The surface this binder covers runs from a set of strands and loops across to a group of helices, where nonpolar side chains sit among charged ones. It belongs to an ASCH domain-containing protein from a viral metagenome.

Target sequence: MSKLKIYKQALRSFIVTSRFNTETWSENKRFRERNPSIHCIYGSPDPVKREIPIDTPLFVLEMNNDTNQIIGIGLIQNRPSKNNYRIYSDGNYNRYKYVGHQHIMREDMTEEEEQIMQVFDILCFKGNRHMKRGQGLKAFPIETLFRCSIRMDLVKFVADMFEKRQLKNENI

Starting minibinder, 80 residues: LKIDKNLTPDEIYENEEYGKEIIKIWIKEINKRPTVNPEASKFTKKGLKKLLEYVLAMAIDPDLGKKKLKEFLEDDDDDQ

This is the structural model for those sequences.
């Protein structure tokens, strides 16, 4: 069994992308401001792809296609909400909605975390393998995460970003 | 963990308090995962530099990025 296949079988969390422009990000932010128990929410015309197991954690890279920068990271369960949330007027785009209880804005990140966001900016926006096309929640390529993990394990790094904030909140 | 056992998985996760407790469990499980390279499991300036070289090479020329990946593998410890 290849090291890639072993890596894939050991994953317990996944990275996905969600595409925004400046206007749709503002609409999402205003929705969350009016619904403060919802820390992040993502609409998708299709469910997350079948290869990603239901009920697993998804780290959502929030892409701004106008600025070519990651806005922040949300943490959701891979299970569409049964609640009828209305983020946008077009109901077709809101067919599947994923909600989460934790969200990290890029401006609230540490210097090291910001540097990792710059790595994701390159991976998501630059070159032939950019992820700007498509709708809804798209899986970040696992082969790319594996290849990066030889030098820096991006999935563990992102998980640690959320863990640090949980420990800080418990100590307050 | 004090979850009402009559709740469905959807009701459990959608509850903010239970959802946050589930996230704590997830993060512990993610951190137990074996790593491809134990030195890559934490942030270092050396690791970031090598990662940037790889991702920039892949963005400019995928064939060059594959070469940079091979160079990363040559720097890794053997499985000895």
């Amino acid at each position: 069994m290849s090291k890639l296949k072993i890596y894939k079988q050991a994953l317990r969390s996944f990275i996905v992308t969600s595409r925004f422009n400046t206007e749709t990000w503002s609409e999402n932010k205003r929705f969350r401001e009016r619904n403060p128990s919802i820390h992040c929410i993502y609409g998708s015309p299709d469910p997350v792809k079948r290869e990603i197991p239901i009920d697993t954690p998804l780290f959502v890279l929030e892409m701004n296609n106008d600025t070519n920068q990651i806005i922040g990271i949300g943490l959701i369960q891979n299970r569409p909400s049964k609640n009828n949330y209305r983020i946008y007027s077009d109901g077709n785009y809101n067919r599947y909605k994923y909600v989460g209880h934790q969200h990290i804005m890029r401006e609230d990140m540490t210097e090291e975390e910001e540097q990792i966001m710059q790595v994701f900016d390159i991976l998501c926006f630059k070159g032939n393998r950019h992820m700007k096309r498509g709708q809804g929640l798209k899986a970040f390529p696992i082969e790319t995460l594996f290849r990066c993990s030889i030098r820096m394990d991006l999935v563990k790094f992102v998980a640690d970003m959320f863990e640090k904030r949980q420990l800080k909140n418990e100590n307050i | 963990l004090k979850i009402d056992k009559n709740l469905t998985p959807d009701e459990i996760y959608e509850n903010e308090e239970y959802g946050k407790e589930i996230i704590k469990i997830w993060i512990k499980e993610i951190n137990k995962r074996p790593t491809v390279n134990p030195e890559a499991s934490k942030f270092t300036k050396k690791g970031l530099k090598k990662l940037l070289e790889y991702v920039l090479a892949m963005a400019i020329d995928p064939d060059l990025g594959k070469k940079k990946l091979k160079e990363f593998l040559e720097d890794d410890d053997d499985d000895q």

Every structure and every effect on binding here is computed, not measured. Each mutant carries edits to the binder and is compared with the reference, meaning the best design so far.

The first mutant combines K24R and W26Q in helix 2. Lys24 touches the target's Gln166 and forms a salt bridge with Glu170, while Trp26 lies against the target's Pro57, Ile76 and Gln77. Relative to the reference, the pair makes a better predicted binder, and both edits carry forward. Arg24 keeps the lysine's partners. Gln26 stays against Pro57 and hydrogen-bonds to Gln77 and the Asp55 backbone. Satisfying these polar target groups may explain the gain, though neither edit is tested alone.

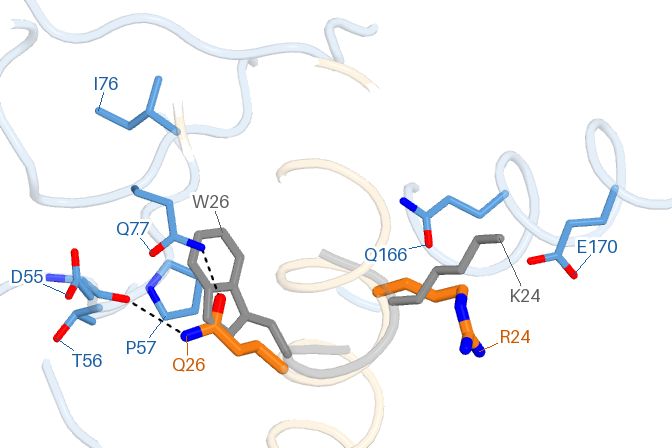
W26Q and K24R near the target's Asp55, Pro57, Gln77, Gln166 and Glu170, with old side chains gray, new ones orange and target residues blue. Throughout, dashed lines are the polar contacts of just the one model drawn; some don't hold up in repeat predictions, and the text doesn't count them.

Next come P9D in helix 1 and F72W in helix 4. Pro9 only grazes the target's Arg79, and Phe72 has no consistent partner in this reference. The predicted outcome is no real change in binding, so the reference stays. Asp9 also just grazes Arg79 and Trp72 finds no lasting contact, so neither seems to add anything.

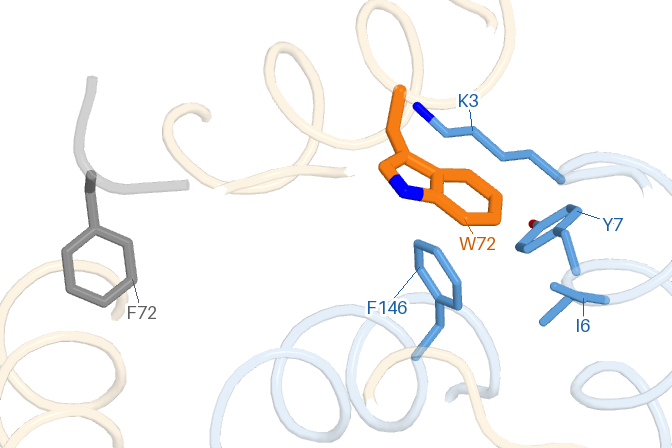
F72W near the target's Lys3, Ile6, Tyr7 and Phe146, with the old binder laid onto the new pose.

I23D changes a helix 2 isoleucine that rests on the target's Leu75 and Gln77. The model says this strengthens the interface, and the mutant becomes the reference. Asp23 still touches Leu75 and adds a hydrogen bond to the target's Gln102. A carboxylate can accept a bond from a glutamine amide, which isoleucine cannot, and that is the likely benefit.

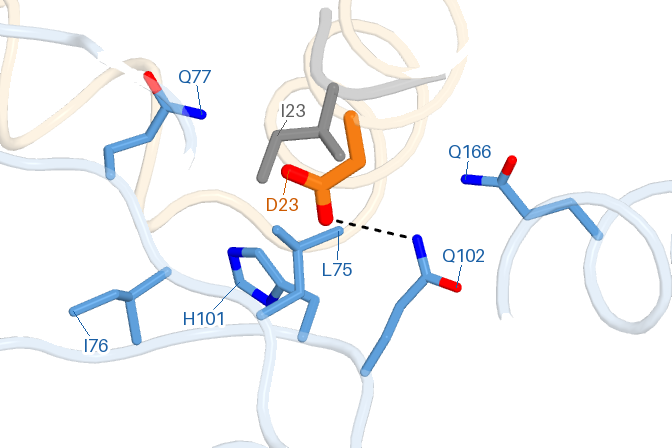
I23D among the target's Leu75, Gln77, His101 and Gln102.

N31L and V36F go in together. Asn31, in helix 2, hydrogen-bonds to the target's Glu163 and, through the backbone, to Lys156. Val36, in the following loop, touches the target's Ile6 and Phe146. The way I read the prediction, the pair is a non-event for binding, and it is dropped. Leu31 trades the Glu163 bond for nonpolar contact, while Phe36 reaches the target's Lys3, Tyr7, Phe146 and Ile150. Helix 4 loses some contacts, which may offset the additions.

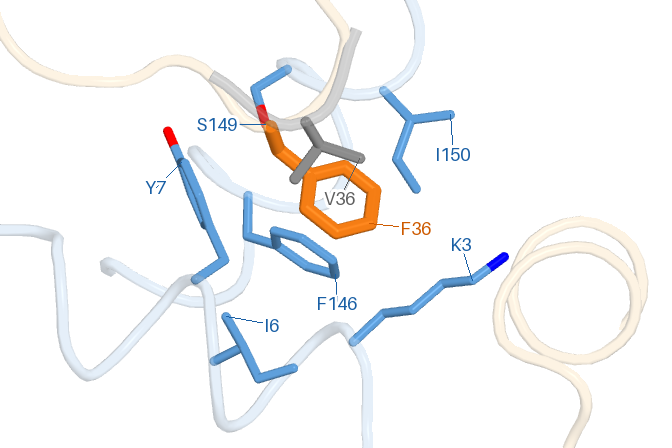
V36F near the target's Lys3, Ile6, Tyr7, Phe146 and Ile150.

Another mutant pairs Y54F in helix 3 with L73M in helix 4. Tyr54 lies along the target's Arg147, Cys148 and Arg151, and Leu73 meets the target's Lys3, Leu4, Tyr7 and Phe146. The computed verdict: no change in binding, and neither edit is kept. Phe54 has the same neighbors, suggesting that the ring matters more than the hydroxyl. Met73 retains all but Tyr7.

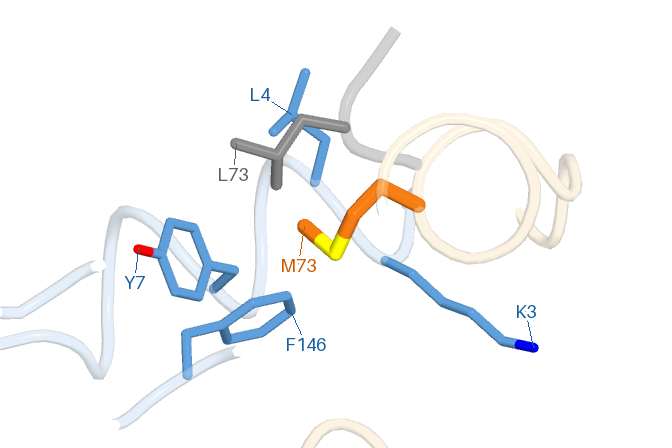
L73M beside the target's Lys3, Leu4, Tyr7 and Phe146.

Now take D23I with F72L. Asp23 touches the target's Leu75 and bonds to Gln102, and in the current reference Phe72 contacts the target's Lys3, Phe146 and Ile150. Relative to that reference, this is a poorer predicted binder and is discarded. Ile23 gives up the Gln102 bond, and Leu72 leaves the ring's partners for the target's Arg151. The loss fits the earlier preference for Asp23, but F72L may share the blame.

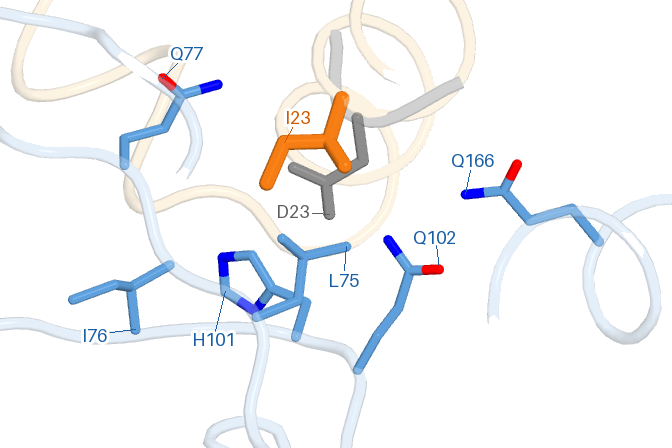
D23I among the target's Leu75, Gln77, His101 and Gln102.

Q26N comes with L48F. Gln26 touches the target's Pro57 and bonds to Asp55 and Gln77, while Leu48 in helix 3 touches the target's Gln115. The modelled outcome is essentially unchanged binding, so the reference stands. The shorter Asn26 keeps only Pro57, whereas Phe48 extends to the target's Ile116, Val119 and Met152. The effects could cancel, or both could be small.

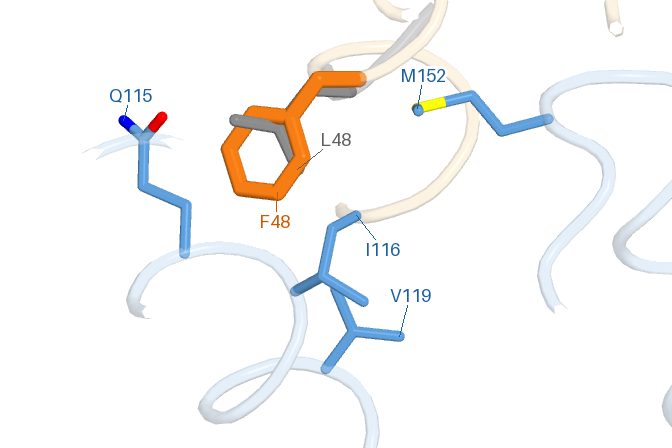
L48F near the target's Gln115, Ile116, Val119 and Met152.

E14H replaces a helix 1 glutamate that hydrogen-bonds to the target's Ser81, Asn83 and Tyr85 and touches Val99. The model says the interface holds up about equally, and the edit is left behind. His14 rests against Ser81 and Val99 without those bonds. They may be worth little because water competes for the same groups.

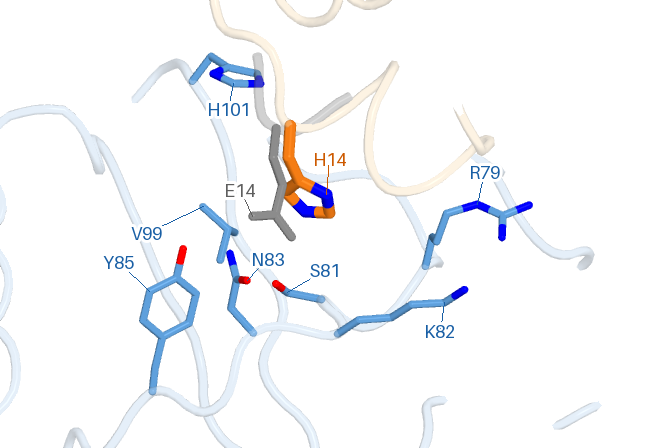
E14H near the target's Ser81, Asn83, Tyr85 and Val99.

L48F returns with A59F, also in helix 3. Leu48 touches the target's Gln115, and Ala59 the target's Lys126. As I see it, the prediction is a wash, and neither edit stays. Phe48 spreads out as before and Phe59 adds the target's Ile122, but the binder's Leu52 and Leu56 lose their contacts with Val119 and Ile122. The rings seem to take over surface that was already covered.

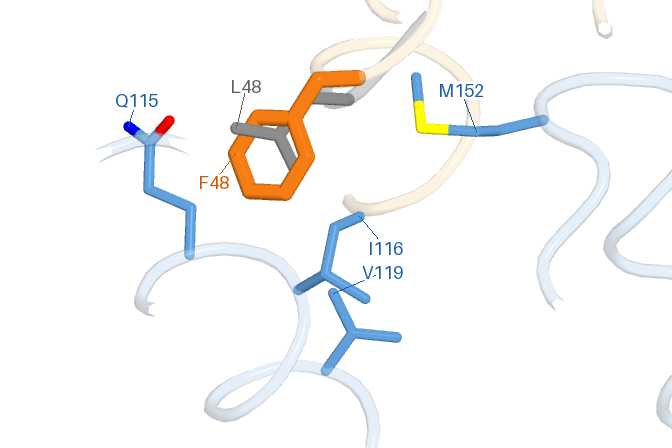
L48F with the target's Gln115, Ile116, Val119 and Met152.

E16P alters a helix 2 glutamate that only brushes the target's His39 and His101. The prediction: no change in binding, so Glu16 remains. Pro16 settles against His101, apparently too peripheral a contact to matter.

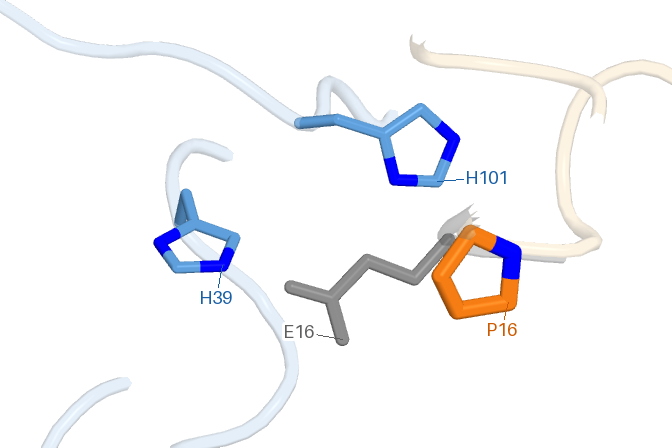
E16P beside the target's His39 and His101.

N31L is then tried alone, at the asparagine that bonds to the target's Lys156 and Glu163. Relative to the reference, it gives an equivalent predicted binder and is not adopted. Leu31 keeps the backbone bond and lies against the target's Lys156, Ala159, Asp160 and Glu163. That contact plausibly just pays for the lost side-chain bond.

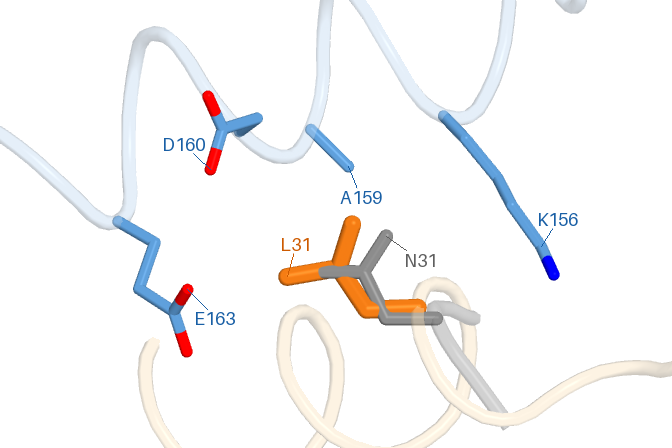
N31L among the target's Lys156, Ala159, Asp160 and Glu163.

Y13I and E14S change neighbors in helix 1. Tyr13 touches the target's Gln77 and His101, with a backbone bond to the latter, and Glu14 bonds to the target's Ser81, Asn83 and Tyr85. The expected outcome is no real shift in binding, and the reference is retained. Ile13 keeps the backbone bond and touches Gln77 and the target's Arg79, while Ser14 makes only glancing contact. Again, the glutamate's bonds look dispensable.

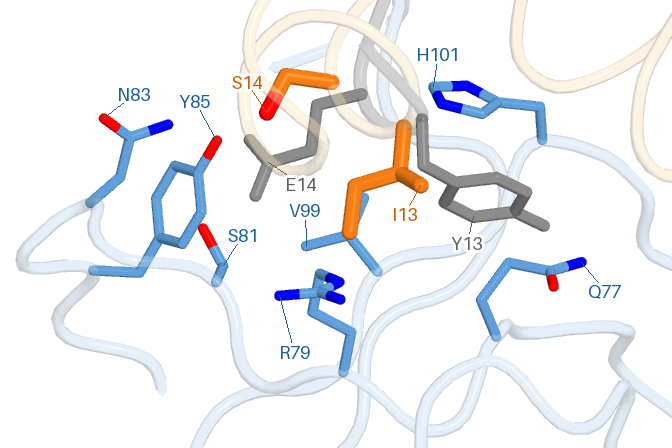
Y13I and E14S near the target's Gln77, Arg79, Ser81, Asn83, Tyr85 and His101.

K28N swaps a helix 2 lysine that hardly reaches the target's Glu163. The model says the interface is as strong as before, and Lys28 stays. Asn28 is equally marginal, and there was no salt bridge to lose.

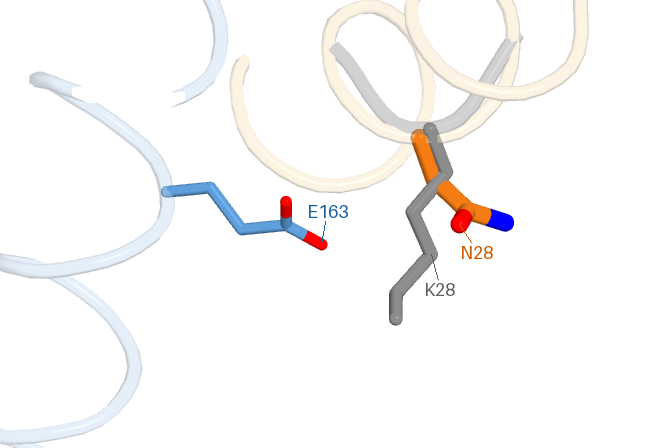
K28N near the target's Glu163.

A40W sits in the loop between helices 2 and 3. Ala40 nestles against the target's Arg151 and Met152 and makes a backbone-to-backbone hydrogen bond with Asp153. By my reading, this is a predicted loss for binding, and it is rejected. Trp40 still touches Arg151 and Met152, but the bond is gone. The bulky ring probably keeps the two backbones apart.

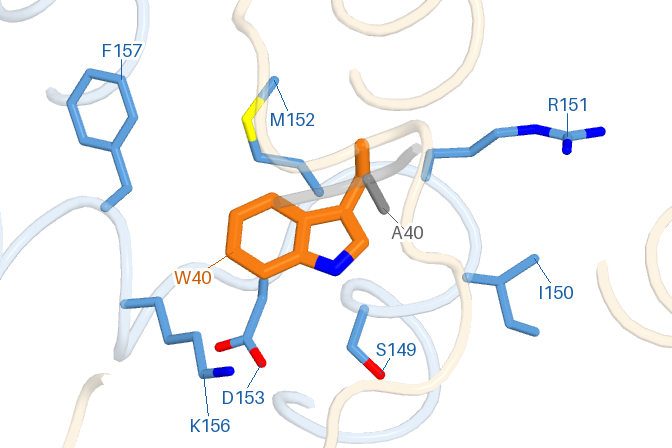
A40W near the target's Arg151, Met152 and Asp153.

F43M is in the same loop, where Phe43 fits among the target's Glu112, Ile116, Met152 and Phe157. The computed result: a worse binder, so Phe43 stays. Met43 holds no stable contact with the target. This largely nonpolar site seems to need a broad, rigid ring that a flexible chain cannot replace.

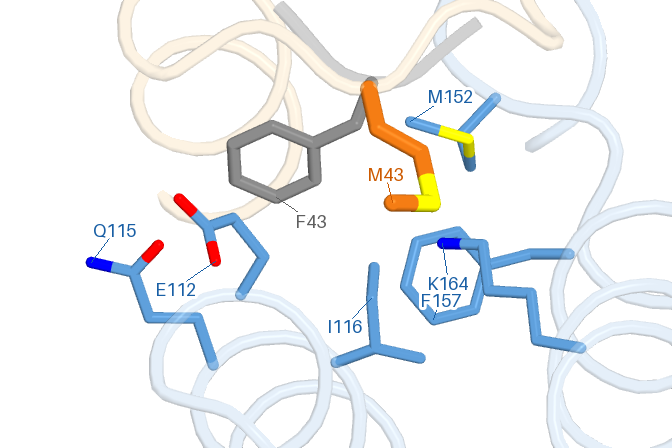
F43M near the target's Glu112, Ile116, Met152 and Phe157.

A40V also replaces the alanine that touches the target's Arg151 and Met152 and bonds to the Asp153 backbone. Relative to the reference, it makes a poorer predicted binder and is set aside. Val40 contacts the target's Ile150 and Arg151 but loses Met152 and the backbone bond. Since tryptophan breaks that bond too, even modest added bulk appears to be too much.

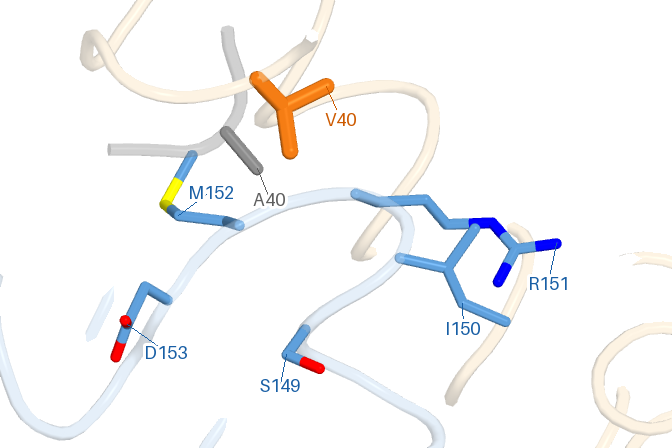
A40V near the target's Ile150, Arg151, Met152 and Asp153.

The best design overall carries I23D, K24R and W26Q. It is predicted to bind far better than the start, and its interface is modelled with confidence.

Final sequence: LKIDKNLTPDEIYENEEYGKEIDRIQIKEINKRPTVNPEASKFTKKGLKKLLEYVLAMAIDPDLGKKKLKEFLEDDDDDQ

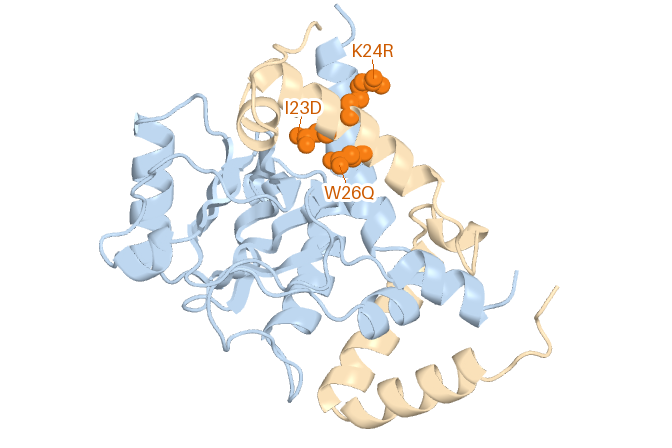
The whole final complex, with the target pale blue, the binder pale orange and the side chains that differ from the start as orange spheres.

The predictions favor polar side chains where helix 2 meets the target's strands. The clearest case is the binder's Asp23, bonding to the target's Gln102. Gln26 and Arg24 are supported only as a pair, and Asn26 is tolerated alongside L48F. In the binder's loop, the models favor a small Ala40, which permits the backbone bond to the target's Asp153, and an aromatic Phe43 against the target's Ile116, Met152 and Phe157.

The binder's Ile27, Ile30, Leu51 and Val55 supply further nonpolar contact, though they are never varied. Positions 14, 16, 28 and 31 accept the substitutions tried, and larger rings at 36, 48 and 59 bring no predicted gain in the combinations tested. The changes to avoid, going by the predictions, are added bulk at 40, loss of the ring at 43 and a return to isoleucine at 23.